Antibody side chains against a Cedecea DUF4222 protein

A tyrosine on one of the target's strands offers a ring to pack against and a hydroxyl for hydrogen bonds, and both antibody chains reach it. The target is a DUF4222 domain-containing protein from Cedecea, possibly just one domain of it, and the binder is an antibody Fv. All structures here are computed, so every effect on binding is a prediction rather than a measurement.

Target sequence: MSIDEIKLCPKGTMPYEQTRRIGQFYRSFVLKCNCGCLRVQKSFFESGEAKSKARAAAVLEWNEKAGGSDEQ

Starting design: VH: QVQLQQSGAELVKPGASVKLSCKASGYTFTDSIMQWVKQRPGQGLEWIGEIVPADDYINYNQKFKGKATLTVDTSSSTAYMQLSSLTSEDSAVYYCANVQIYAEYWGQGTTLTVSS VL: DVVMTQTPLSLPVSLGDQASISCRSSQSLLRSDGENGLHWYLQKPGQSPKLLIYKASNRASGVPDRFSGSGSGTDFTLKISRVEAEDLGVYFCSQRYTKEGTFGGGTKLEIK

This is the structural model for those sequences.
Amino acid sequence: MSIDEIKLCPKGTMPYEQTRRIGQFYRSFVLKCNCGCLRVQKSFFESGEAKSKARAAAVLEWNEKAGGSDEQ
Amino acid sequence: QVQLQQSGAELVKPGASVKLSCKASGYTFTDSIMQWVKQRPGQGLEWIGEIVPADDYINYNQKFKGKATLTVDTSSSTAYMQLSSLTSEDSAVYYCANVQIYAEYWGQGTTLTVSS
Amino acid sequence: DVVMTQTPLSLPVSLGDQASISCRSSQSLLRSDGENGLHWYLQKPGQSPKLLIYKASNRASGVPDRFSGSGSGTDFTLKISRVEAEDLGVYFCSQRYTKEGTFGGGTKLEIK
């Protein structure tokens, strides 16, 4: 499993990353494409490793939904 | 214009389970934090836990692990809290609250009475 | 587990008086960004709680300027410069410095 590799969206565009605030001391890591066909988010309370864990989880879910391959 | 409409009062027997609901309108349900809070008569507030409907973020107060289970139904914009193995200590008013950056919106509360 | 201690438990006042409510935490709530994870709520009789002050000193939307919050670290104060009848109820402080938030025991503001 490589969290360094982020697949293109189903319509073939590169995703971009965004971190947004959703509350006091709460953030979401977001992957989305400009065409709007796929969006994945993972929320976290701001602490030590929380952002990197949220990113890793988001990349895994994105790759599953974007390419259909989640076990190979 | 944010509104949280909670389910009606419940009267249940000890040992049973109950599922309380909180229907949201006036904001994007999937993009914010829903918290649950307990208030016993004449006592303070206890934070139970929180959920973000758009993803798998769920966080419980350790005191309520095994007692409370938080879920959502995004198609109906409704959050749920199930309370199991009820005792008289679970008799309280339960609030849902939508937490945003500069504001919070609270439901009207649901009164749960656990009585033999 | 962060314990929040409020004083007094009950605060009788006359209308127009200044009121002051104290909240003390068992550990510092001061984050590295200089913000304190401390909020204040008012619960009026028969109503749900409402956010008054967030991050120790910021008034929430629609909160009158007679409410002010101050303090940092472990000691925090909510002041009401001129108490009005609609200010009556129970005031709670709350910390969200840790992932599991906690509330103070409450202070009942009432007319003597």

Numbering runs sequentially along each chain. Antibody residues are marked heavy or light, and unmarked residues belong to the target. The tyrosine is Tyr26, which starts out hydrogen bonded to heavy Gln35, heavy Glu50 and light Arg96. Around it lie the Arg21 to Gly23 strand, the loop carrying Gln24 and Phe25, and the Gln41 to Phe45 strand. Each design is compared with the working design, the best so far, which is initially the starting sequence.

The first design has histidine in place of heavy Tyr57, which packs on Ser43 and Phe44, and alanine in place of heavy Tyr102, which grazes Arg21 and Gln24. The takeaway is that predicted binding deteriorates. No reliable pose emerges, so lost aromatic surface is only a possible explanation.

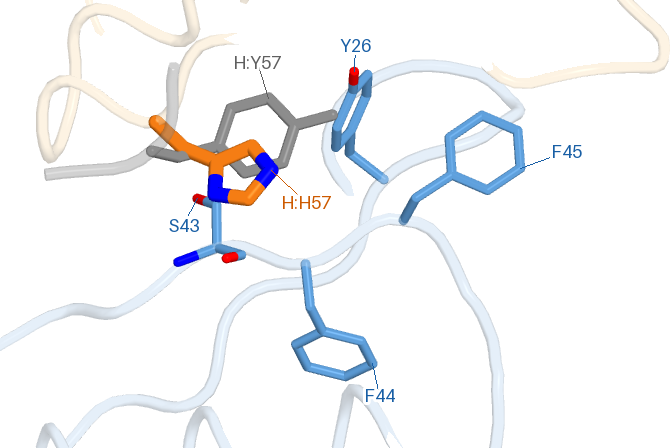
Histidine in place of heavy Tyr57 near Ser43 and Phe44, with the old side chain gray, the new one orange and target residues blue. Dashes in these pictures mark polar contacts in a single prediction; the text counts only contacts that most of the models share.

The next puts valine in place of heavy Ile33, which rests on Ile22 and Tyr26, and glutamine in place of light Thr98, at the edge of Phe45. Should these swaps be made, recognition of the target is expected to deteriorate. The complex is too uncertain to show why.

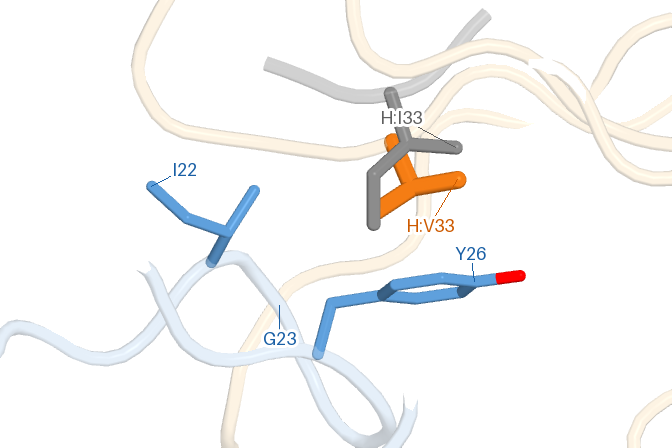
Valine in place of heavy Ile33, with Ile22, Gly23 and Tyr26.

Valine in place of heavy Ile33 is then paired with glycine in place of heavy Asp56, the salt-bridge partner of Lys42. For this binder, the pair hinders predicted binding. The pose is again unresolved, though glycine necessarily gives up the charge pairing.

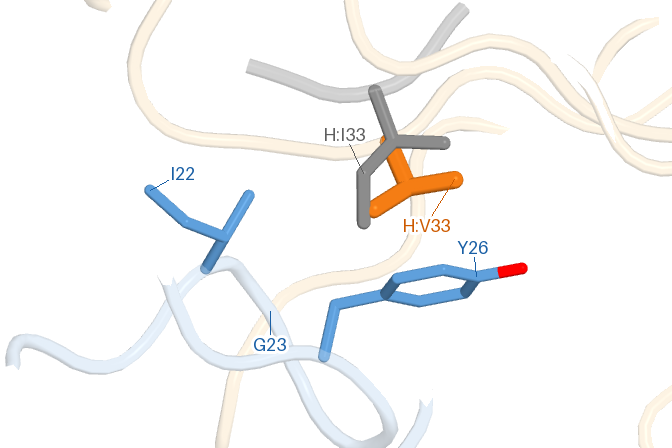
Valine in place of heavy Ile33, beside Ile22 and Tyr26.

Isoleucine in place of heavy Asp31 comes with serine in place of light Thr98. The aspartate only brushes Arg20, Ile22, Arg39 and Gln41, and the threonine brushes Phe45. Due to these swaps, the modelled interaction is reinforced, and this becomes the working design. Heavy Ile31 packs on Gln41, while light Ser98 stays peripheral. Gln24 gains hydrogen bonds to heavy Glu104 and light Lys55 but loses one to the heavy Ile101 backbone, and light Arg31 reaches Phe45. The benefit may come from the new packing or from this wider adjustment.

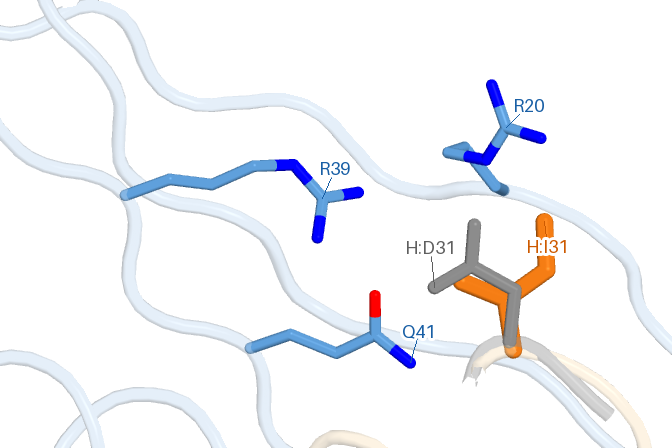
Isoleucine in place of heavy Asp31, with Arg20, Arg39 and Gln41.

Next come threonine in place of heavy Ile31, on Gln41, and phenylalanine in place of light Tyr54, a framework residue against Gln24. Here predicted binding holds steady, and the working design stays. Both contacts persist, suggesting that neither the full isoleucine nor the tyrosine hydroxyl is essential.

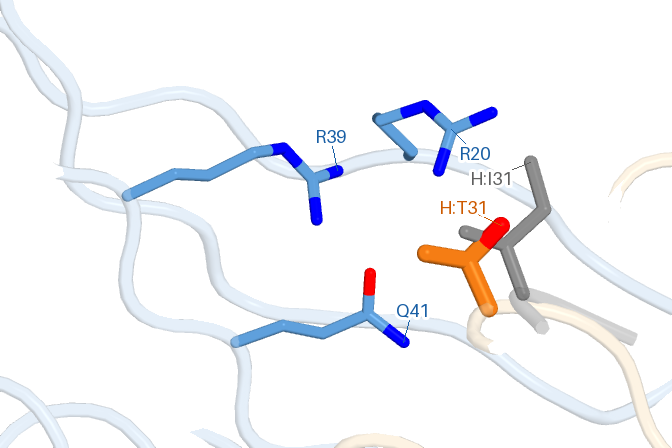
Threonine in place of heavy Ile31, with Arg20, Arg39 and Gln41.

Another design has methionine in place of heavy Val52, which packs on Ser43, and isoleucine in place of heavy Val99, which skims Ile22, Gly23, Gln24 and Tyr26. With these swaps, recognition is predicted to improve, and both are carried forward. The methionine spans Ser43 and Ile22, and the isoleucine settles against Tyr26. Longer hydrophobic side chains probably fill spare room, outweighing the loss of the recently gained hydrogen bonds to Gln24.

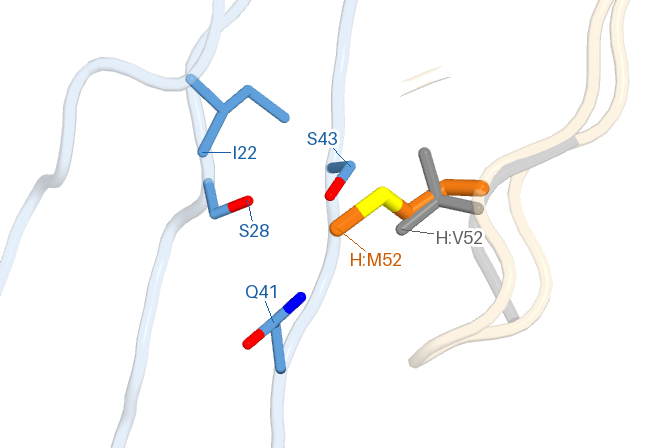
Methionine in place of heavy Val52, with Ile22, Ser28, Gln41 and Ser43.

Methionine in place of heavy Ile31, now only grazing Ile22, accompanies histidine in place of heavy Ile101, which packs on Arg21 and Gly23 and again bonds to Gln24 through its backbone. This combination hinders modelled binding. The methionine stays marginal, and the histidine keeps only Arg21. The thinner contact may explain the decline, although neither swap is tested alone.

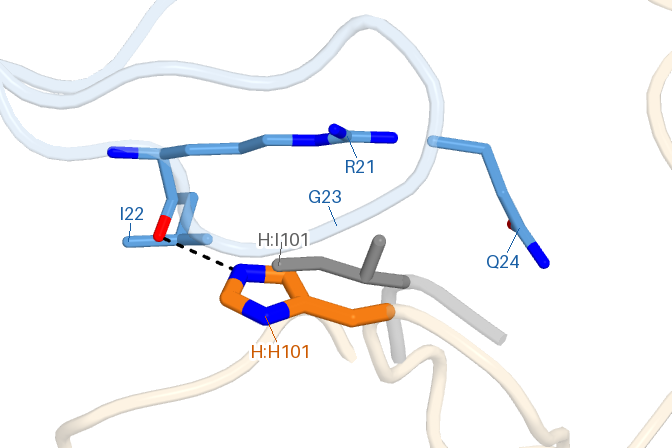
Histidine in place of heavy Ile101, along Arg21, Ile22, Gly23 and Gln24.

Serine then goes in place of both heavy Glu50, which packs and hydrogen bonds with Tyr26, and heavy Tyr57, on Ser43 and Phe44. The predicted interaction is severely undermined. No dependable pose results, but serine is plausibly too short to do either job.

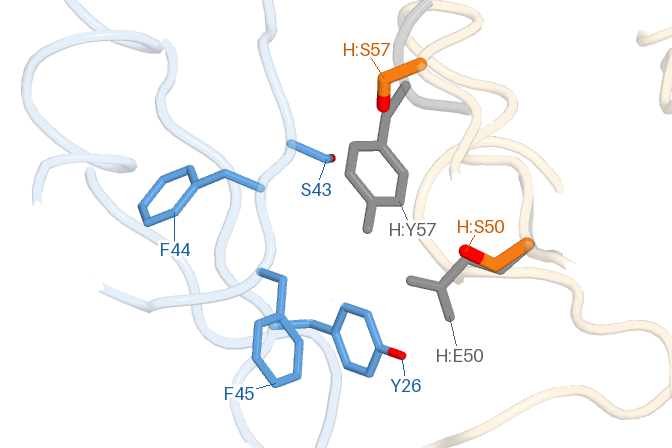
Serine in place of heavy Tyr57 and heavy Glu50, laid onto the earlier design's pose beside Tyr26, Ser43 and Phe44.

The following design has valine in place of heavy Ile99, on Tyr26, and tyrosine in place of light Arg31, which lies against Phe25 and Phe45 and bonds to the Glu46 backbone. The result is that predicted binding deteriorates sharply. The model cannot place the antibody with confidence. A rigid ring may be a poor substitute for arginine's flexible stem and hydrogen-bonding tip.

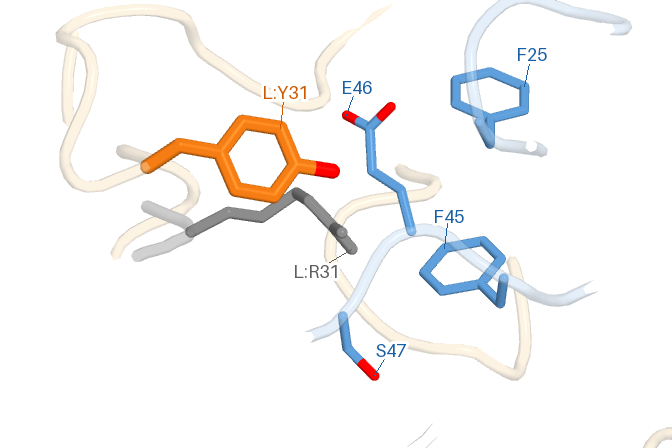
Tyrosine in place of light Arg31, with Phe25, Phe45 and Glu46.

Tryptophan in place of heavy Ile101, along Arg21, Gly23 and Gln24, is tried with leucine in place of light Tyr97, which just reaches Phe45. Should both be made, recognition is expected to deteriorate greatly. Without a trustworthy pose, crowding of the strand by tryptophan remains a guess.

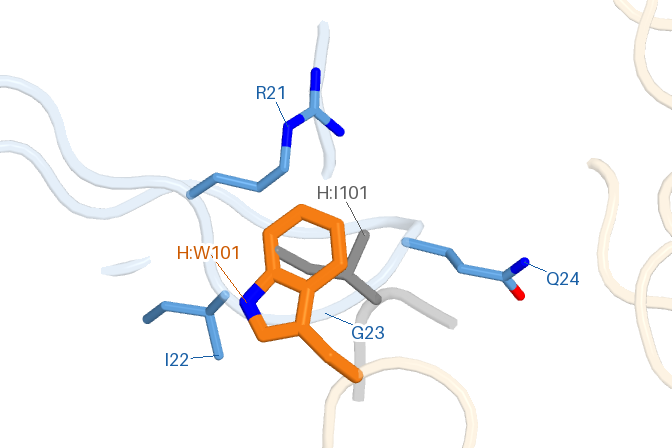
Tryptophan in place of heavy Ile101, along Arg21 to Gln24.

Valine next goes in place of both heavy Ile33 and heavy Ile99, each packed on Tyr26. For this binder, the shortening hinders predicted binding. Both valines still touch the ring, so the contacts do not explain the loss, though each has one carbon fewer to bury.

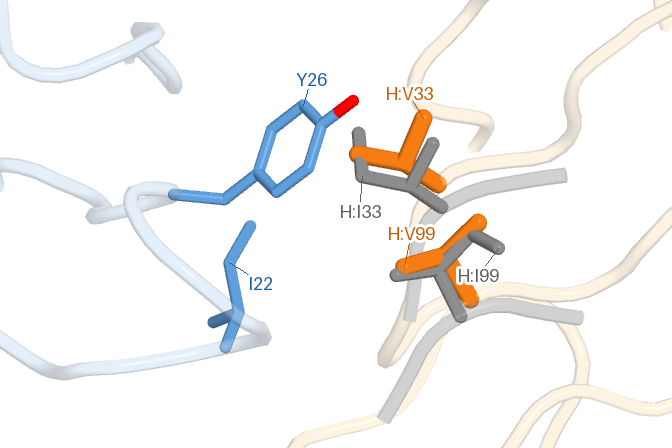
Valine in place of heavy Ile99 and heavy Ile33, with Ile22 and Tyr26.

Histidine in place of heavy Ile101, on Arg21, Gly23 and Gln24, returns with leucine in place of light Tyr54, which packs on Gln24. Due to this pair, the computed interaction is reinforced, and it becomes the working design. The histidine now covers Arg21, Ile22 and Gly23. The leucine largely withdraws from Gln24, which gains hydrogen bonds to heavy Glu104 and light His39 and packing from heavy Ile99. Removing the tyrosine ring may let these partners close in. Since the same histidine fared worse alongside heavy Met31, its value appears to depend on context.

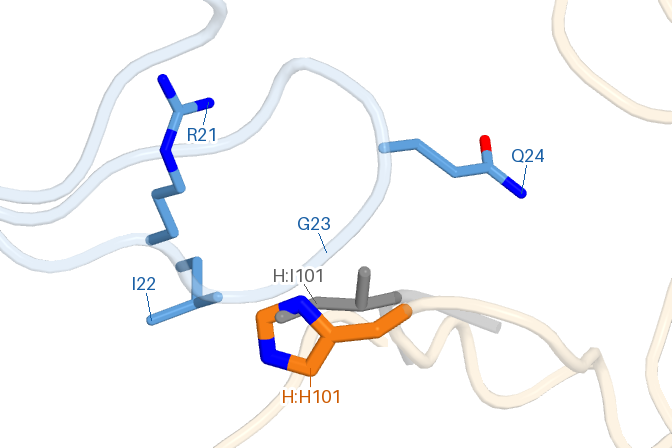
Histidine in place of heavy Ile101, with Arg21, Ile22, Gly23 and Gln24.

Arginine in place of heavy Glu50, a partner of Tyr26, comes with asparagine in place of light Arg31, which contacts Phe25, Phe45 and Glu46. Here predicted binding deteriorates markedly. Heavy Arg50 still packs and bonds with Tyr26, but heavy Gln35 and light Arg96 lose their bonds to it, and light Asn31 scarcely reaches Phe25. Despite some new contacts nearby, the charge reversal probably disturbs the network around the hydroxyl, while asparagine seems too short for the phenylalanines.

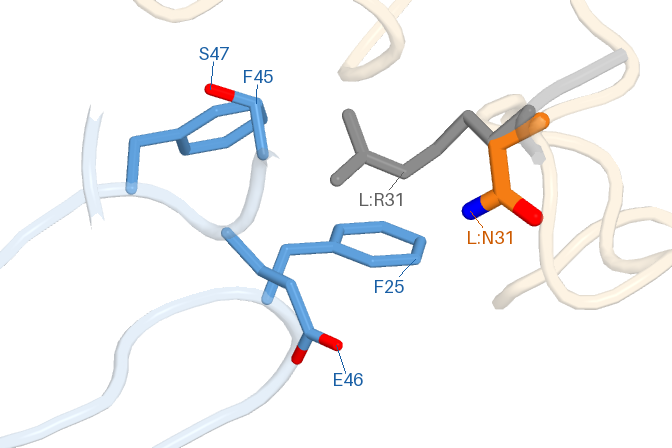
Asparagine in place of light Arg31, with Phe25, Phe45 and Glu46.

Valine in place of heavy Ile33, on Tyr26, is now combined with tyrosine in place of heavy Asp56, opposite Lys42. With these swaps, recognition is expected to deteriorate. The valine keeps its contact and light Arg96 picks up Phe25, but the tyrosine finds no lasting partner. The missing salt bridge is a likely cost, though the valine may contribute.

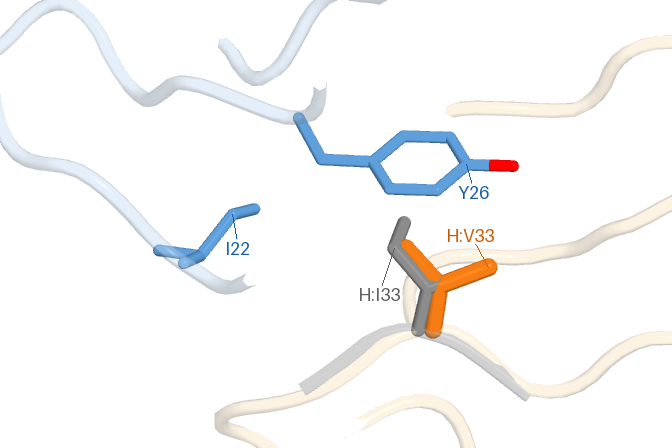
Valine in place of heavy Ile33, near Ile22 and Tyr26.

Another design puts asparagine in place of heavy Tyr57, on Ser43 and Phe44, and alanine in place of heavy Ile99, on Gln24 and Tyr26. The pair greatly hinders modelled binding. The asparagine hydrogen bonds to Ser43 but leaves Phe44, and the alanine no longer reaches Tyr26. Heavy Gln35 loses Tyr26 and heavy Asp55 loses its bond to Gln41. New hydrogen bonds elsewhere apparently cannot repay these losses.

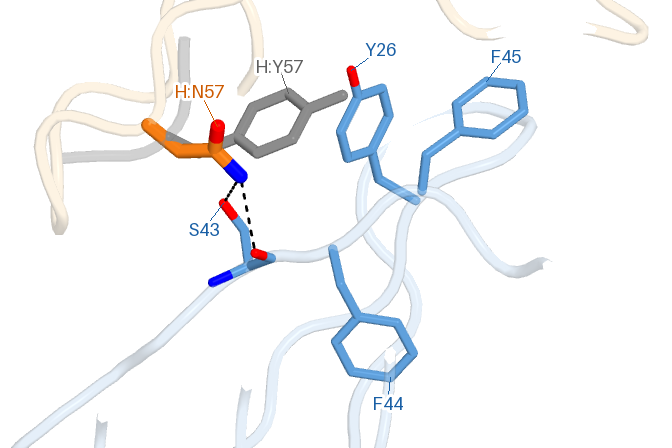
Asparagine in place of heavy Tyr57, with Tyr26, Ser43 and Phe44.

Valine in place of heavy Ile33, on Tyr26, is also tried with isoleucine in place of heavy Met52, which spans Ile22 and Ser43. Due to these swaps, the predicted interaction is badly undermined. The valine still meets Tyr26, but heavy Ile52 touches only Ser43, as the original valine did. A branched side chain seems to lack methionine's reach toward Ile22.

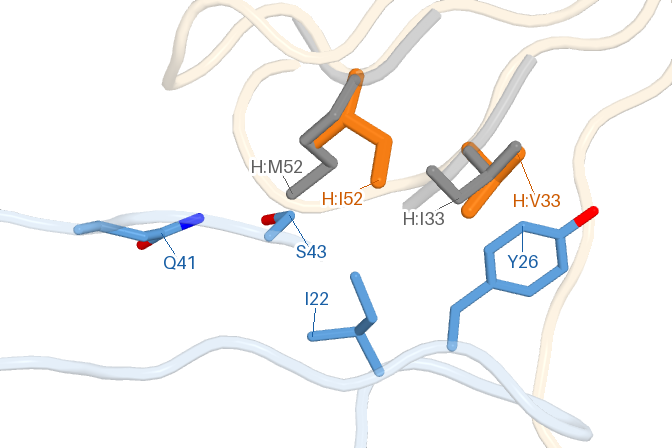
Isoleucine in place of heavy Met52 and valine in place of heavy Ile33, with Ile22, Tyr26 and Ser43.

Tryptophan in place of heavy Asp55 comes with threonine in place of heavy Tyr57. The aspartate lies along Gln41, Lys42 and Ser43, hydrogen bonding to Gln41 and Ser43, and the tyrosine covers Ser43 and Phe44. The takeaway is that predicted binding deteriorates steeply. The tryptophan spreads to Ile22 and bonds to Ser28, and the threonine bonds to Ser43. However, the aspartate's bonds, the Phe44 packing, the Lys42 salt bridge and the heavy Gln35 bond to Tyr26 all disappear. Broader contact seems a poor trade for that specific fit.

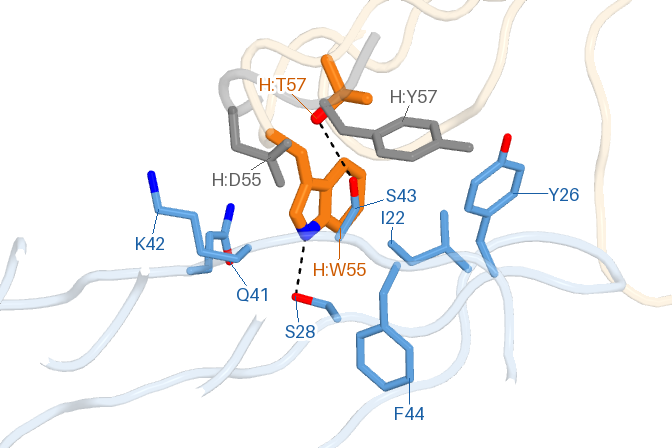
Tryptophan in place of heavy Asp55 and threonine in place of heavy Tyr57, with Ser28, Gln41, Lys42, Ser43 and Phe44.

The best design overall carries heavy Ile31, Met52, Ile99 and His101 with light Leu54 and Ser98. It is predicted to bind far better than the start, and its modelled interface is moderately confident.

Final design: VH: QVQLQQSGAELVKPGASVKLSCKASGYTFTISIMQWVKQRPGQGLEWIGEIMPADDYINYNQKFKGKATLTVDTSSSTAYMQLSSLTSEDSAVYYCANIQHYAEYWGQGTTLTVSS VL: DVVMTQTPLSLPVSLGDQASISCRSSQSLLRSDGENGLHWYLQKPGQSPKLLILKASNRASGVPDRFSGSGSGTDFTLKISRVEAEDLGVYFCSQRYSKEGTFGGGTKLEIK

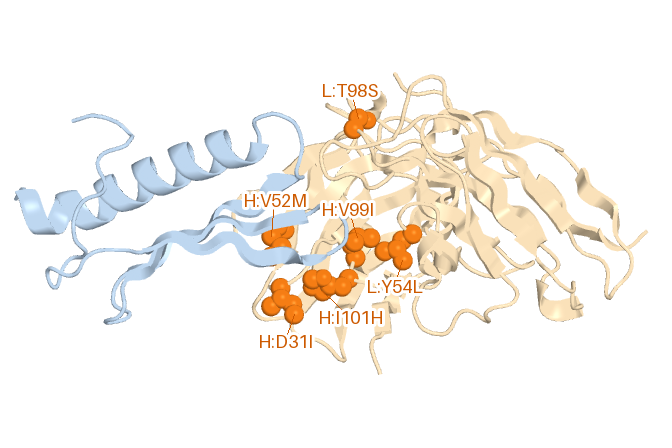
The whole final complex, with the target pale blue, the binder pale orange and side chains that differ from the start as orange spheres.

Because the swaps come in pairs, preferences at single positions remain inferences. The predictions favor enclosing Tyr26 with isoleucines at heavy 33 and 99, while heavy Gln35, heavy Glu50 and light Arg96 supply hydrogen bonds. Along Gln41 to Phe44 they favor aspartates at heavy 55 and 56, tyrosine at heavy 57, and a flexible methionine at heavy 52 that also reaches Ile22. Phe25 and Phe45 suit a long arginine at light 31. Histidine at heavy 101 suits Arg21 to Gly23 when paired with leucine at light 54, with heavy Glu104 and light His39 bonding to Gln24.

The predictions argue against shortening the side chains around Tyr26, reversing the charge at heavy 50, abandoning the Lys42 salt bridge, putting a smaller polar residue at heavy 57, or introducing tryptophan at heavy 55 or 101.